# Substitutions in a minibinder against an Enterovibrio response regulator domain

The target is a response regulatory domain-containing protein from Enterovibrio, possibly just one domain of it. The site spans an exposed strand, nearby loops and two helices.

Target sequence: MCEVLLIEQMVSPCGWVKKTFAEQGCKVTRVLHANQALLAMRQTSFDLLVMAYDDATVCLLDVDRLKALSLLPLMVLLPDSETKDEDPDLGLYVDCLVSDAIPRERLWIEAQAALANRSLNH

Starting binder, 67 residues: SEDKWIIAGSEKDPGLYILTVDGPDDDPALFKFIESLAKILAKDPKESFTLTFKDYTVTIELVDLPN

Predicted starting complex, target first:
């Protein structure tokens, strides 16, 4: 059972990220902002942090804040247009960076790889 | 289908609100409703209660942050 903390900051949310993880048996907790994610981590233990963002610049700022206070595996999901001009610094901070064009079955596979790498690396 | 959200408490009583949302698959209006609810609760804190919004049932529970 995987406990997922999901930050929902996409302008046009459709719930597909939440639904994808829930269909795989994960317990998903949703927050609107990084500040709420930090508070949620004080209340509950999580296995994976997922950031669904529309803006790579805003995402990088929040990644910096979150990585300063959390060692959780971090998956970032951005629009395909944002990943083509990706900031190299973002790739250094996250365990998994994916486009919102990724097939749903691939999203879970990438998440499992991120979780497995953290478990092996301790 | 259960859908869990966490939003921050008020300035005067800084806890967390745990929201359990039961209803159909996400309507875009739900996201805006949750955002509006967070703003209301930040100004006028409440204890546990239940709301309906469209076809959703939203149960709200105030919890304290762990020390």
């Amino acid at each position: 059972m995987c406990e997922v903390l999901l930050i929902e900051q996409m302008v046009s949310p459709c719930g597909w990220v939440k639904k994808t993880f829930a269909e795989q048996g994960c317990k998903v907790t949703r927050v609107l902002h990084a500040n709420q994610a930090l508070l949620a981590m004080r209340q509950t233990s999580f296995d994976l942090l997922v950031m669904a963002y529309d803006d790579a610049t805003v995402c990088l700022l929040d990644v910096d804040r979150l990585k300063a206070l959390s060692l959780l595996p971090l998956m970032v999901l951005l629009p395909d247009s944002e990943t083509k001009d990706e900031d190299p610094d973002l790739g250094l901070y996250v365990d998994c960076l994916v486009s919102d064009a990724i097939p749903r079955e691939r999203l879970w596979i990438e998440a499992q790889a991120a979780l497995a790498n953290r478990s092996l690396n301790h | 289908s259960e859908d869990k959200w966490i939003i921050a408490g008020s300035e005067k009583d800084p806890g967390l609100y745990i929201l359990t949302v039961d209803g159909p698959d996400d309507d875009p209006a739900l996201f805006k409703f949750i955002e509006s609810l967070a703003k209301i609760l930040a100004k006028d804190p409440k204890e546990s209660f239940t709301l309906t919004f469209k076809d959703y049932t939203v149960t709200i529970e105030l919890v304290d942050l762990p020390n």

All structures and binding effects here come from computation; none has been measured in a laboratory.

The binder's first strand lies along the target's, with backbone hydrogen bonds to target Arg30. Every substitution is in the binder. Each mutant is compared with the parent sequence, meaning the best design so far, and is discarded unless stated otherwise.

## What does Phe31Met + Lys43Asp + Ser48Pro + Pro66Lys do?

Prediction: The modelled interaction gets weaker. In the binder's helix, Met31 keeps the contacts of Phe31 with target Glu8, Pro13 and Leu32. In the tail, Pro66 sat against target Arg42 and Gln43 and made a backbone hydrogen bond to that arginine, whereas Lys66 only grazes them. That loss is a plausible cause, since positions 43 and 48 make no lasting contact.

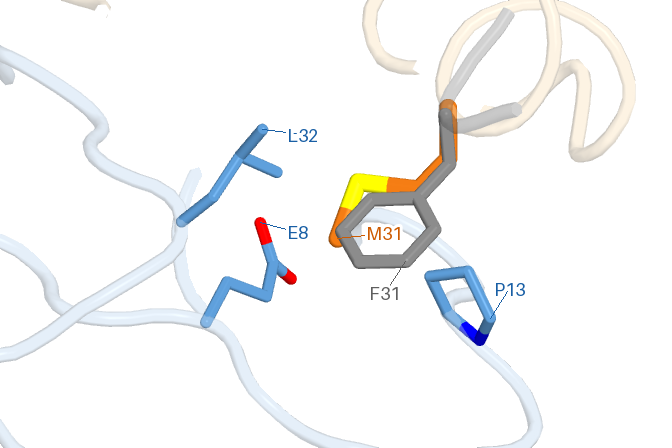
Phe31Met beside target Glu8, Pro13 and Leu32, with the old side chain gray, the new one orange and target residues blue. Each close-up shows one of several predicted models, with close polar atoms joined by dashes; only those that persist from model to model count as bonds in the text.

## How does Ala8Pro + Tyr56Asn + Pro66Lys fare?

Prediction: Binding is predicted to diminish sharply, and the model cannot place the binder reliably. Proline lacks a backbone NH and may disrupt the first strand at position 8. The tail also loses its proline, while Tyr56 was off the interface.

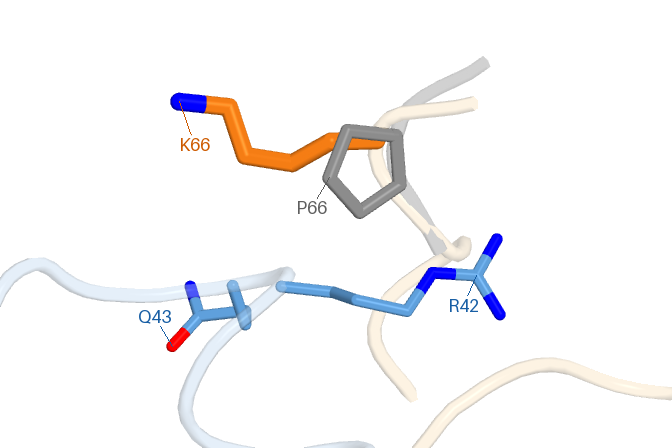
Pro66Lys near target Arg42 and Gln43, with the mutant overlaid on the parent's pose.

## What comes of Asp3Trp + Ala8Lys + Asp26Glu + Pro66Val?

Prediction: This mutant is far less likely to bind, by the model, and its position is uncertain. Both aspartates formed salt bridges with target Arg30. Tryptophan cannot do so, and glutamate keeps the charge but reaches farther. No single substitution can be blamed.

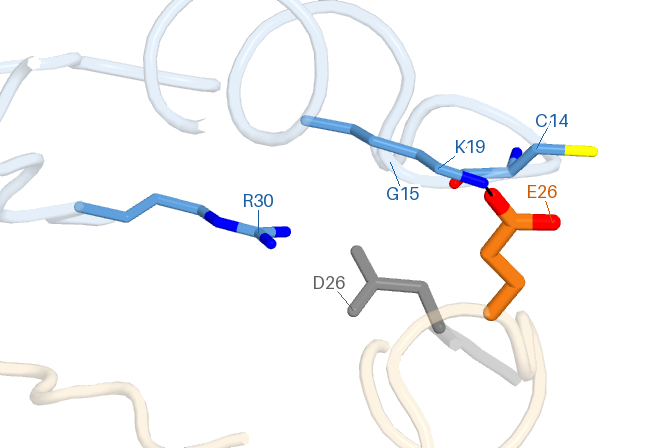
Asp26Glu with target Cys14, Gly15, Lys19 and Arg30.

## What is the effect of Ala8Asn + Asp26Leu + Phe31Tyr + Leu65Val?

Prediction: Predicted binding is reduced. Asn8 gains a hydrogen bond to target Gln36, and Tyr31 one to the backbone of target Glu8. However, Leu26 gives up the loop's salt bridge to target Arg30, and the shorter Val65 loses target Leu39 and Arg42. These losses seem to outweigh the gains.

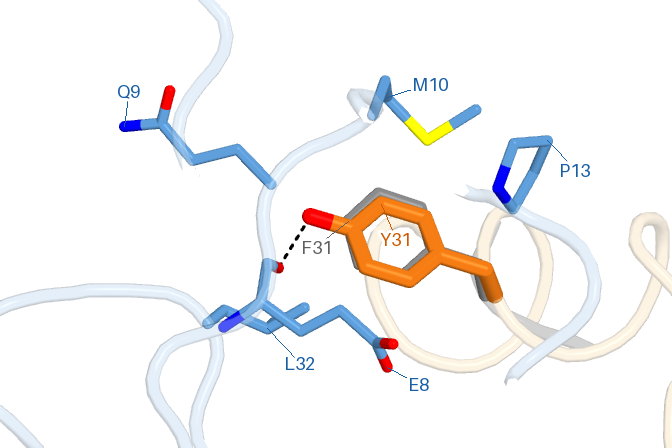
Phe31Tyr among target Glu8, Gln9, Met10, Pro13 and Leu32.

## And Ala8Lys + Leu16Met + Asp26Asn?

Prediction: The modelled interaction gets much weaker, with no trustworthy pose. Asn26 lacks the charge that paired with target Arg30. Lysine adds bulk where Ala8 skimmed target Gln36 and Leu39, and flexible methionine replaces the second-strand leucine resting on target Leu39 and Gln43. Any of these could contribute.

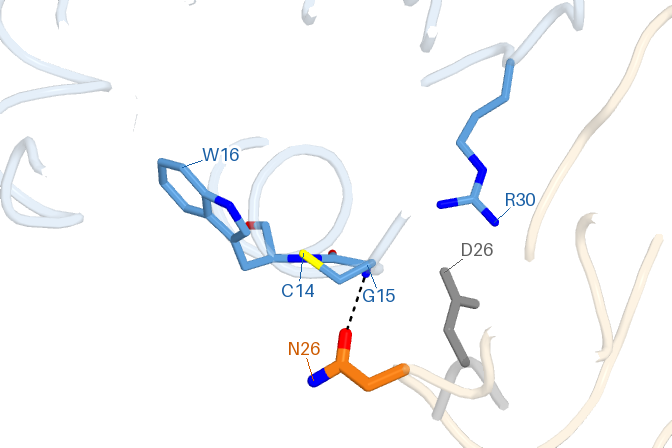
Asp26Asn with target Cys14, Gly15, Trp16 and Arg30.

## Where does Ala8Leu + Phe31Tyr + Val63Leu lead?

Prediction: The set is predicted to impair binding severely. Leu8 nestles against target Gln36 and Leu39. Tyr31 hydrogen-bonds to target Glu8 and Arg30 but leaves target Leu32, and Leu63 loses a faint touch on target Gln43. Losing nonpolar contact at position 31 may matter, but the contacts do not explain so large a drop.

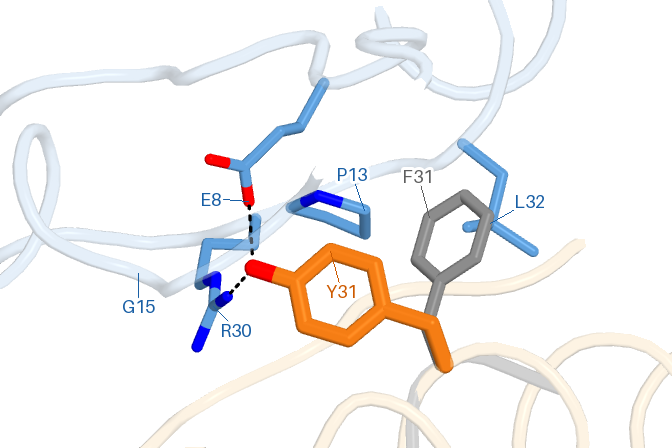
Phe31Tyr with target Glu8, Pro13, Gly15, Arg30 and Leu32.

## What happens with Ile6Val + Leu16Gln + Ile18Val?

Prediction: Binding is predicted to diminish. Val6 preserves the strand pairing and contacts with target Thr29 and Ala40, and position 18 stays peripheral. Gln16 hydrogen-bonds to target Gln43 but abandons target Leu39, suggesting that a polar bond is a poor trade for hydrophobic packing here.

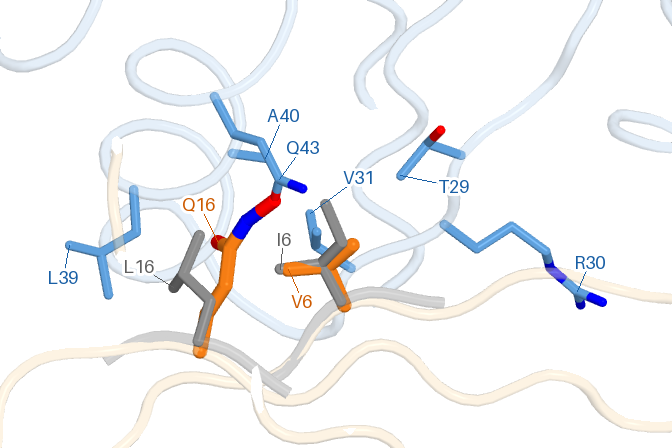
Ile6Val and Leu16Gln with target Thr29, Arg30, Val31, Leu39, Ala40 and Gln43.

## How about Lys4Arg + Asp27Ser + Leu51Val?

Prediction: Predicted binding is improved, and this mutant becomes the parent sequence. Arg4 keeps the backbone bond to target Arg30 while its side chain shifts from target Thr29 to Lys27, despite the like charge. Nearby, binder Trp5 picks up target Val31, and binder Glu35 hydrogen-bonds to target His33, though binder Ile7 loosens from target Gln36. Positions 27 and 51 are off the interface, and the source of the gain is unclear.

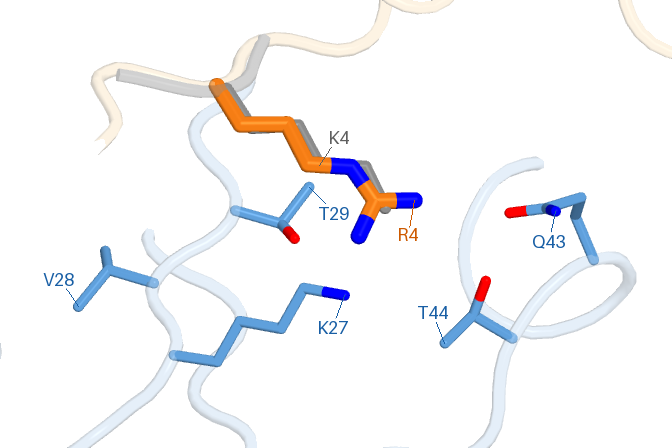
Lys4Arg near target Lys27, Val28, Thr29, Gln43 and Thr44.

## What does Ile7Leu + Glu35Gln + Ala38Ser + Lys54Glu change?

Prediction: The modelled interaction gets stronger, so all four substitutions carry forward. Leu7 leans on target Leu32, where isoleucine only brushed target Gln36. In the helix, Ser38 adds a hydrogen bond to that glutamine, while Gln35 stays on target Leu32 but releases His33. Glu54 makes no steady contact. Better hydrophobic cover and a well-placed hydroxyl may both help.

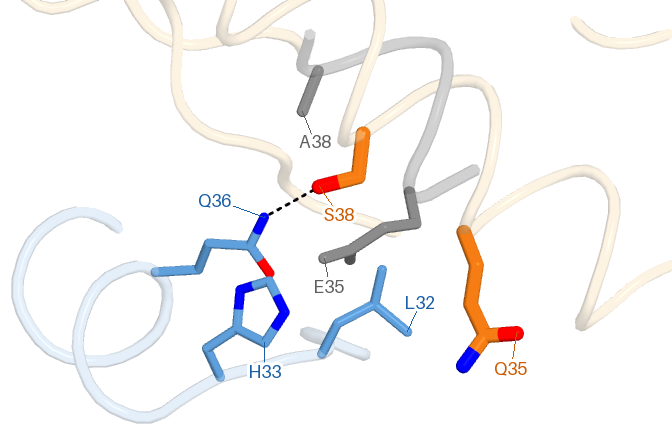
Glu35Gln and Ala38Ser with target Leu32, His33 and Gln36.

## How does Arg4Tyr + Asp26Arg + Gln35Met + Pro66Asp perform?

Prediction: Predicted binding is greatly reduced, and no dependable pose emerges. Arg26 puts a positive charge where aspartate paired with target Arg30, which would invite repulsion. The strand-pairing position 4, a contact with target Leu32 and the tail proline all change too, so the cause is not isolated.

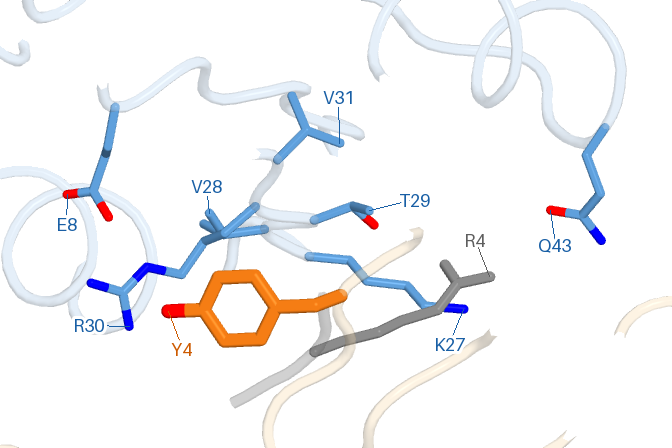
Arg4Tyr near target Lys27, Thr29 and Arg30, with the mutant overlaid on the parent's pose.

## What follows from Leu16Ile + Asp22Lys + Lys32Arg?

Prediction: The trio is predicted to boost binding and joins the parent sequence. Ile16 meets target Leu39 and Gln43 just as leucine did, and the other positions have no lasting target contact. The contacts offer no explanation, though beta-branched isoleucine generally suits a strand.

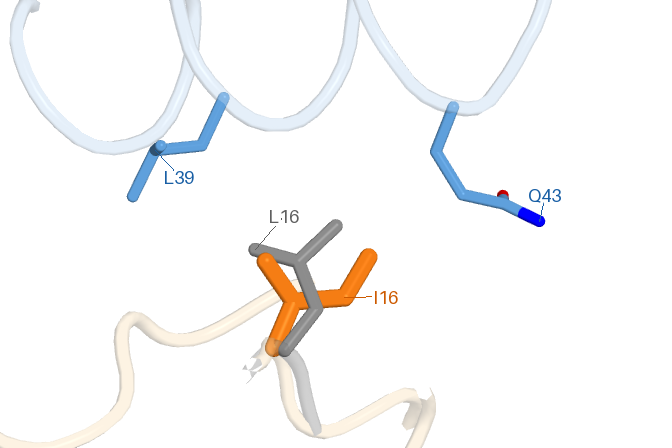
Leu16Ile against target Leu39 and Gln43.

## What about Asp3Gly + Lys46Val + Glu47Gly?

Prediction: Predicted binding is essentially unchanged, and the parent sequence stays. Gly3 forfeits the salt bridge to target Arg30, and binder Trp5 slips off target Val31. The two loop substitutions are off the interface. This salt bridge therefore looks dispensable, unless they compensate.

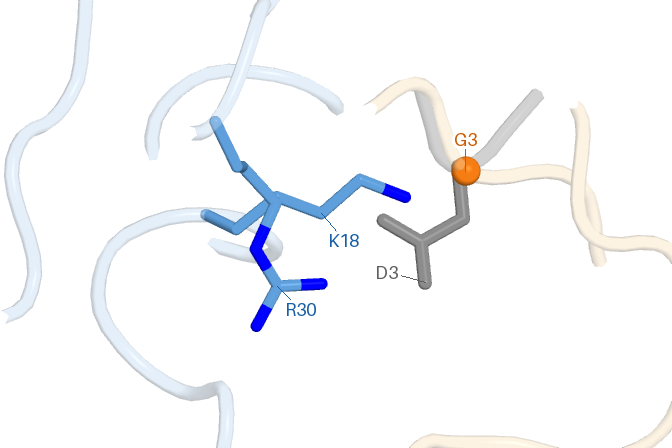
Asp3Gly near target Lys18 and Arg30.

## What does Arg4Tyr + Ile16Lys + Val63Tyr bring?

Prediction: By the model, this mutant is much less likely to bind, and its placement is doubtful. Lys16 brings a charge to the position that covered target Leu39, probably a poor match. Bulky rings at position 4 and at position 63, beside target Gln43, could also interfere.

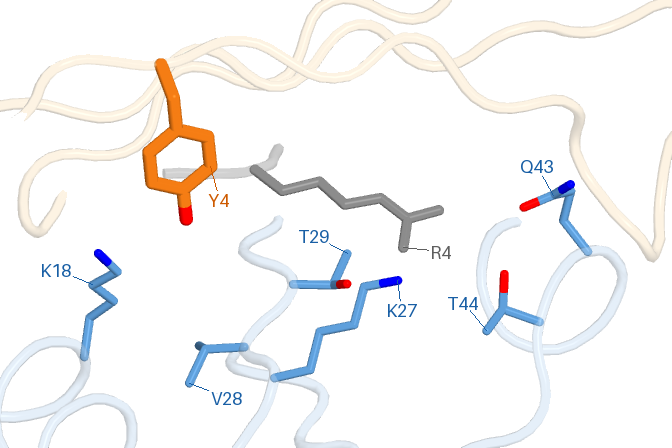
Arg4Tyr near target Lys27, Val28 and Thr29, with the mutant overlaid on the parent's pose.

## How does Asp3Ser + Asp26Ser + Pro28Ala turn out?

Prediction: The modelled interaction weakens. Both serines merely graze target Arg30, so its salt bridges are gone. Since Asp3Gly was tolerated, Asp26 seems the more important partner, although losing Pro28 from the binder's helix could act indirectly.

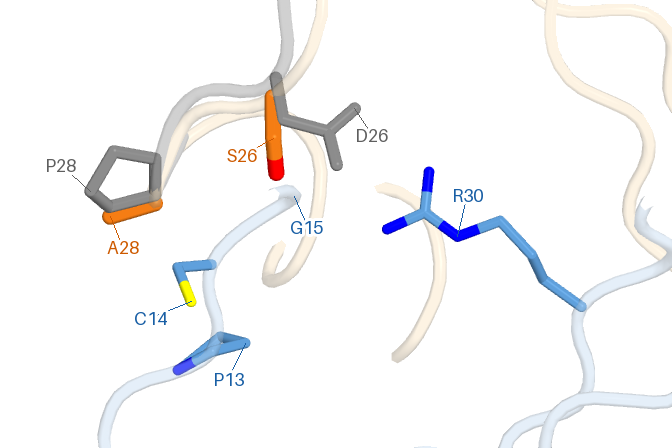
Asp26Ser and Pro28Ala with target Pro13, Cys14, Gly15 and Arg30.

## What results from Ala8Asn + Asp26Tyr + Val63Ser?

Prediction: Binding is predicted to diminish steeply, leaving the pose unresolved. Tyr26 sets a large, uncharged ring where aspartate lay against target Gly15 and paired with Arg30. That may be costly, but the substitutions near target Gln36 and Gln43 could share the blame.

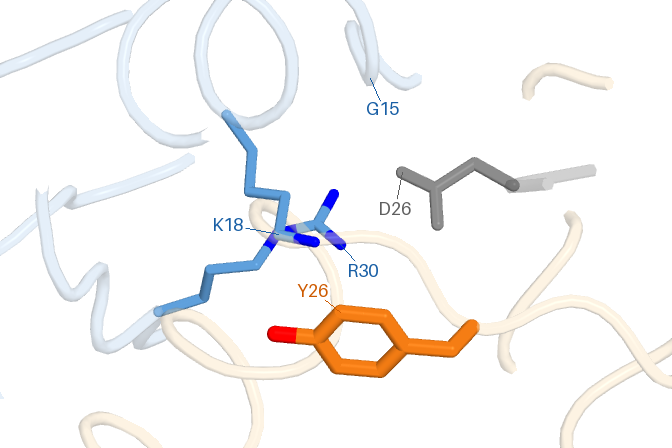
Asp26Tyr near target Gly15, Lys18 and Arg30, with the mutant overlaid on the parent's pose.

## What does Ile18Met + Val63Ile + Pro66Val do?

Prediction: These substitutions are predicted to impair binding. Ile63 settles against target Gln43, binder Asp64 hydrogen-bonds to it, and Met18 stays clear of the target. Val66 moves to target Leu39, dropping the packing and backbone bond with Arg42. Proline's rigidity may be what holds the tail there.

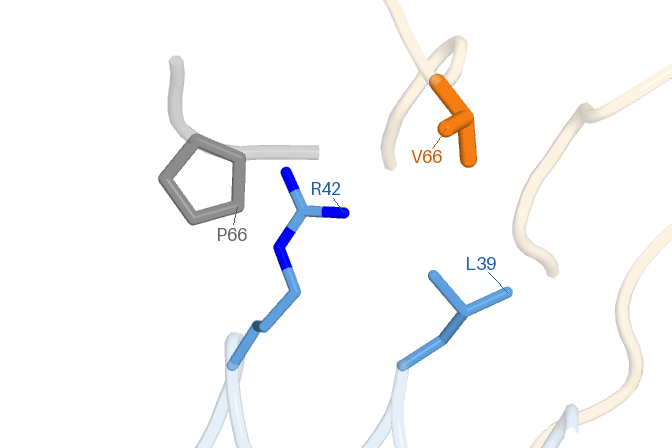
Pro66Val with target Leu39 and Arg42, with the parent overlaid on the mutant's pose.

## The final design

The best design combines Lys4Arg + Asp27Ser + Leu51Val, Ile7Leu + Glu35Gln + Ala38Ser + Lys54Glu and Leu16Ile + Asp22Lys + Lys32Arg. Its predicted binding is much stronger than the starting binder's, and the model is confident in its interface.

Final sequence: SEDRWILAGSEKDPGIYILTVKGPDDSPALFRFIQSLSKILAKDPKESFTVTFEDYTVTIELVDLPN

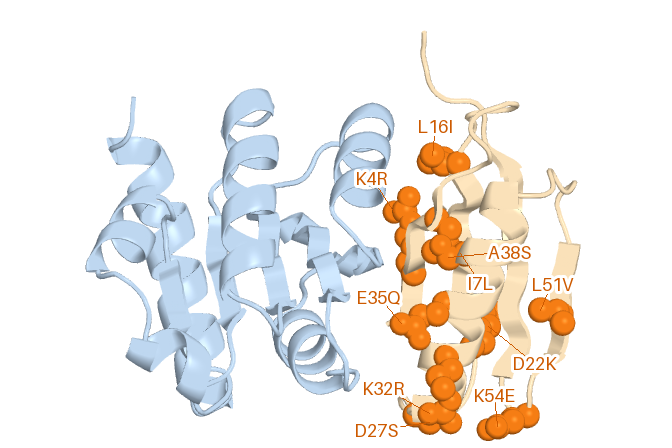
The final complex, with the target pale blue, the binder pale orange and side chains that differ from the start as orange spheres.

## What this target wants from a binder

The predictions favor a first strand whose backbone pairs with target Arg30 through binder positions 4 and 6. They favor nonpolar cover for target Leu32 from binder Trp5, Leu7, Phe31 and Ile34, and a branched hydrophobic residue at position 16 against target Leu39.

The favored polar contacts are binder Asp26 with target Arg30, Asp25 with target Lys19 and Ser38 with target Gln36. In the tail, Leu65 and Pro66 hold target Arg42. Binder Asp3 appears more negotiable.

The model argues against enlarging binder Ala8, putting polar residues at 16 or tyrosine at 4, and replacing Asp26, Phe31, Val63 or Pro66. Those substitutions always came in groups, so each warning is an inference. Extra hydrogen bonds did not rescue predicted binding when existing packing was lost.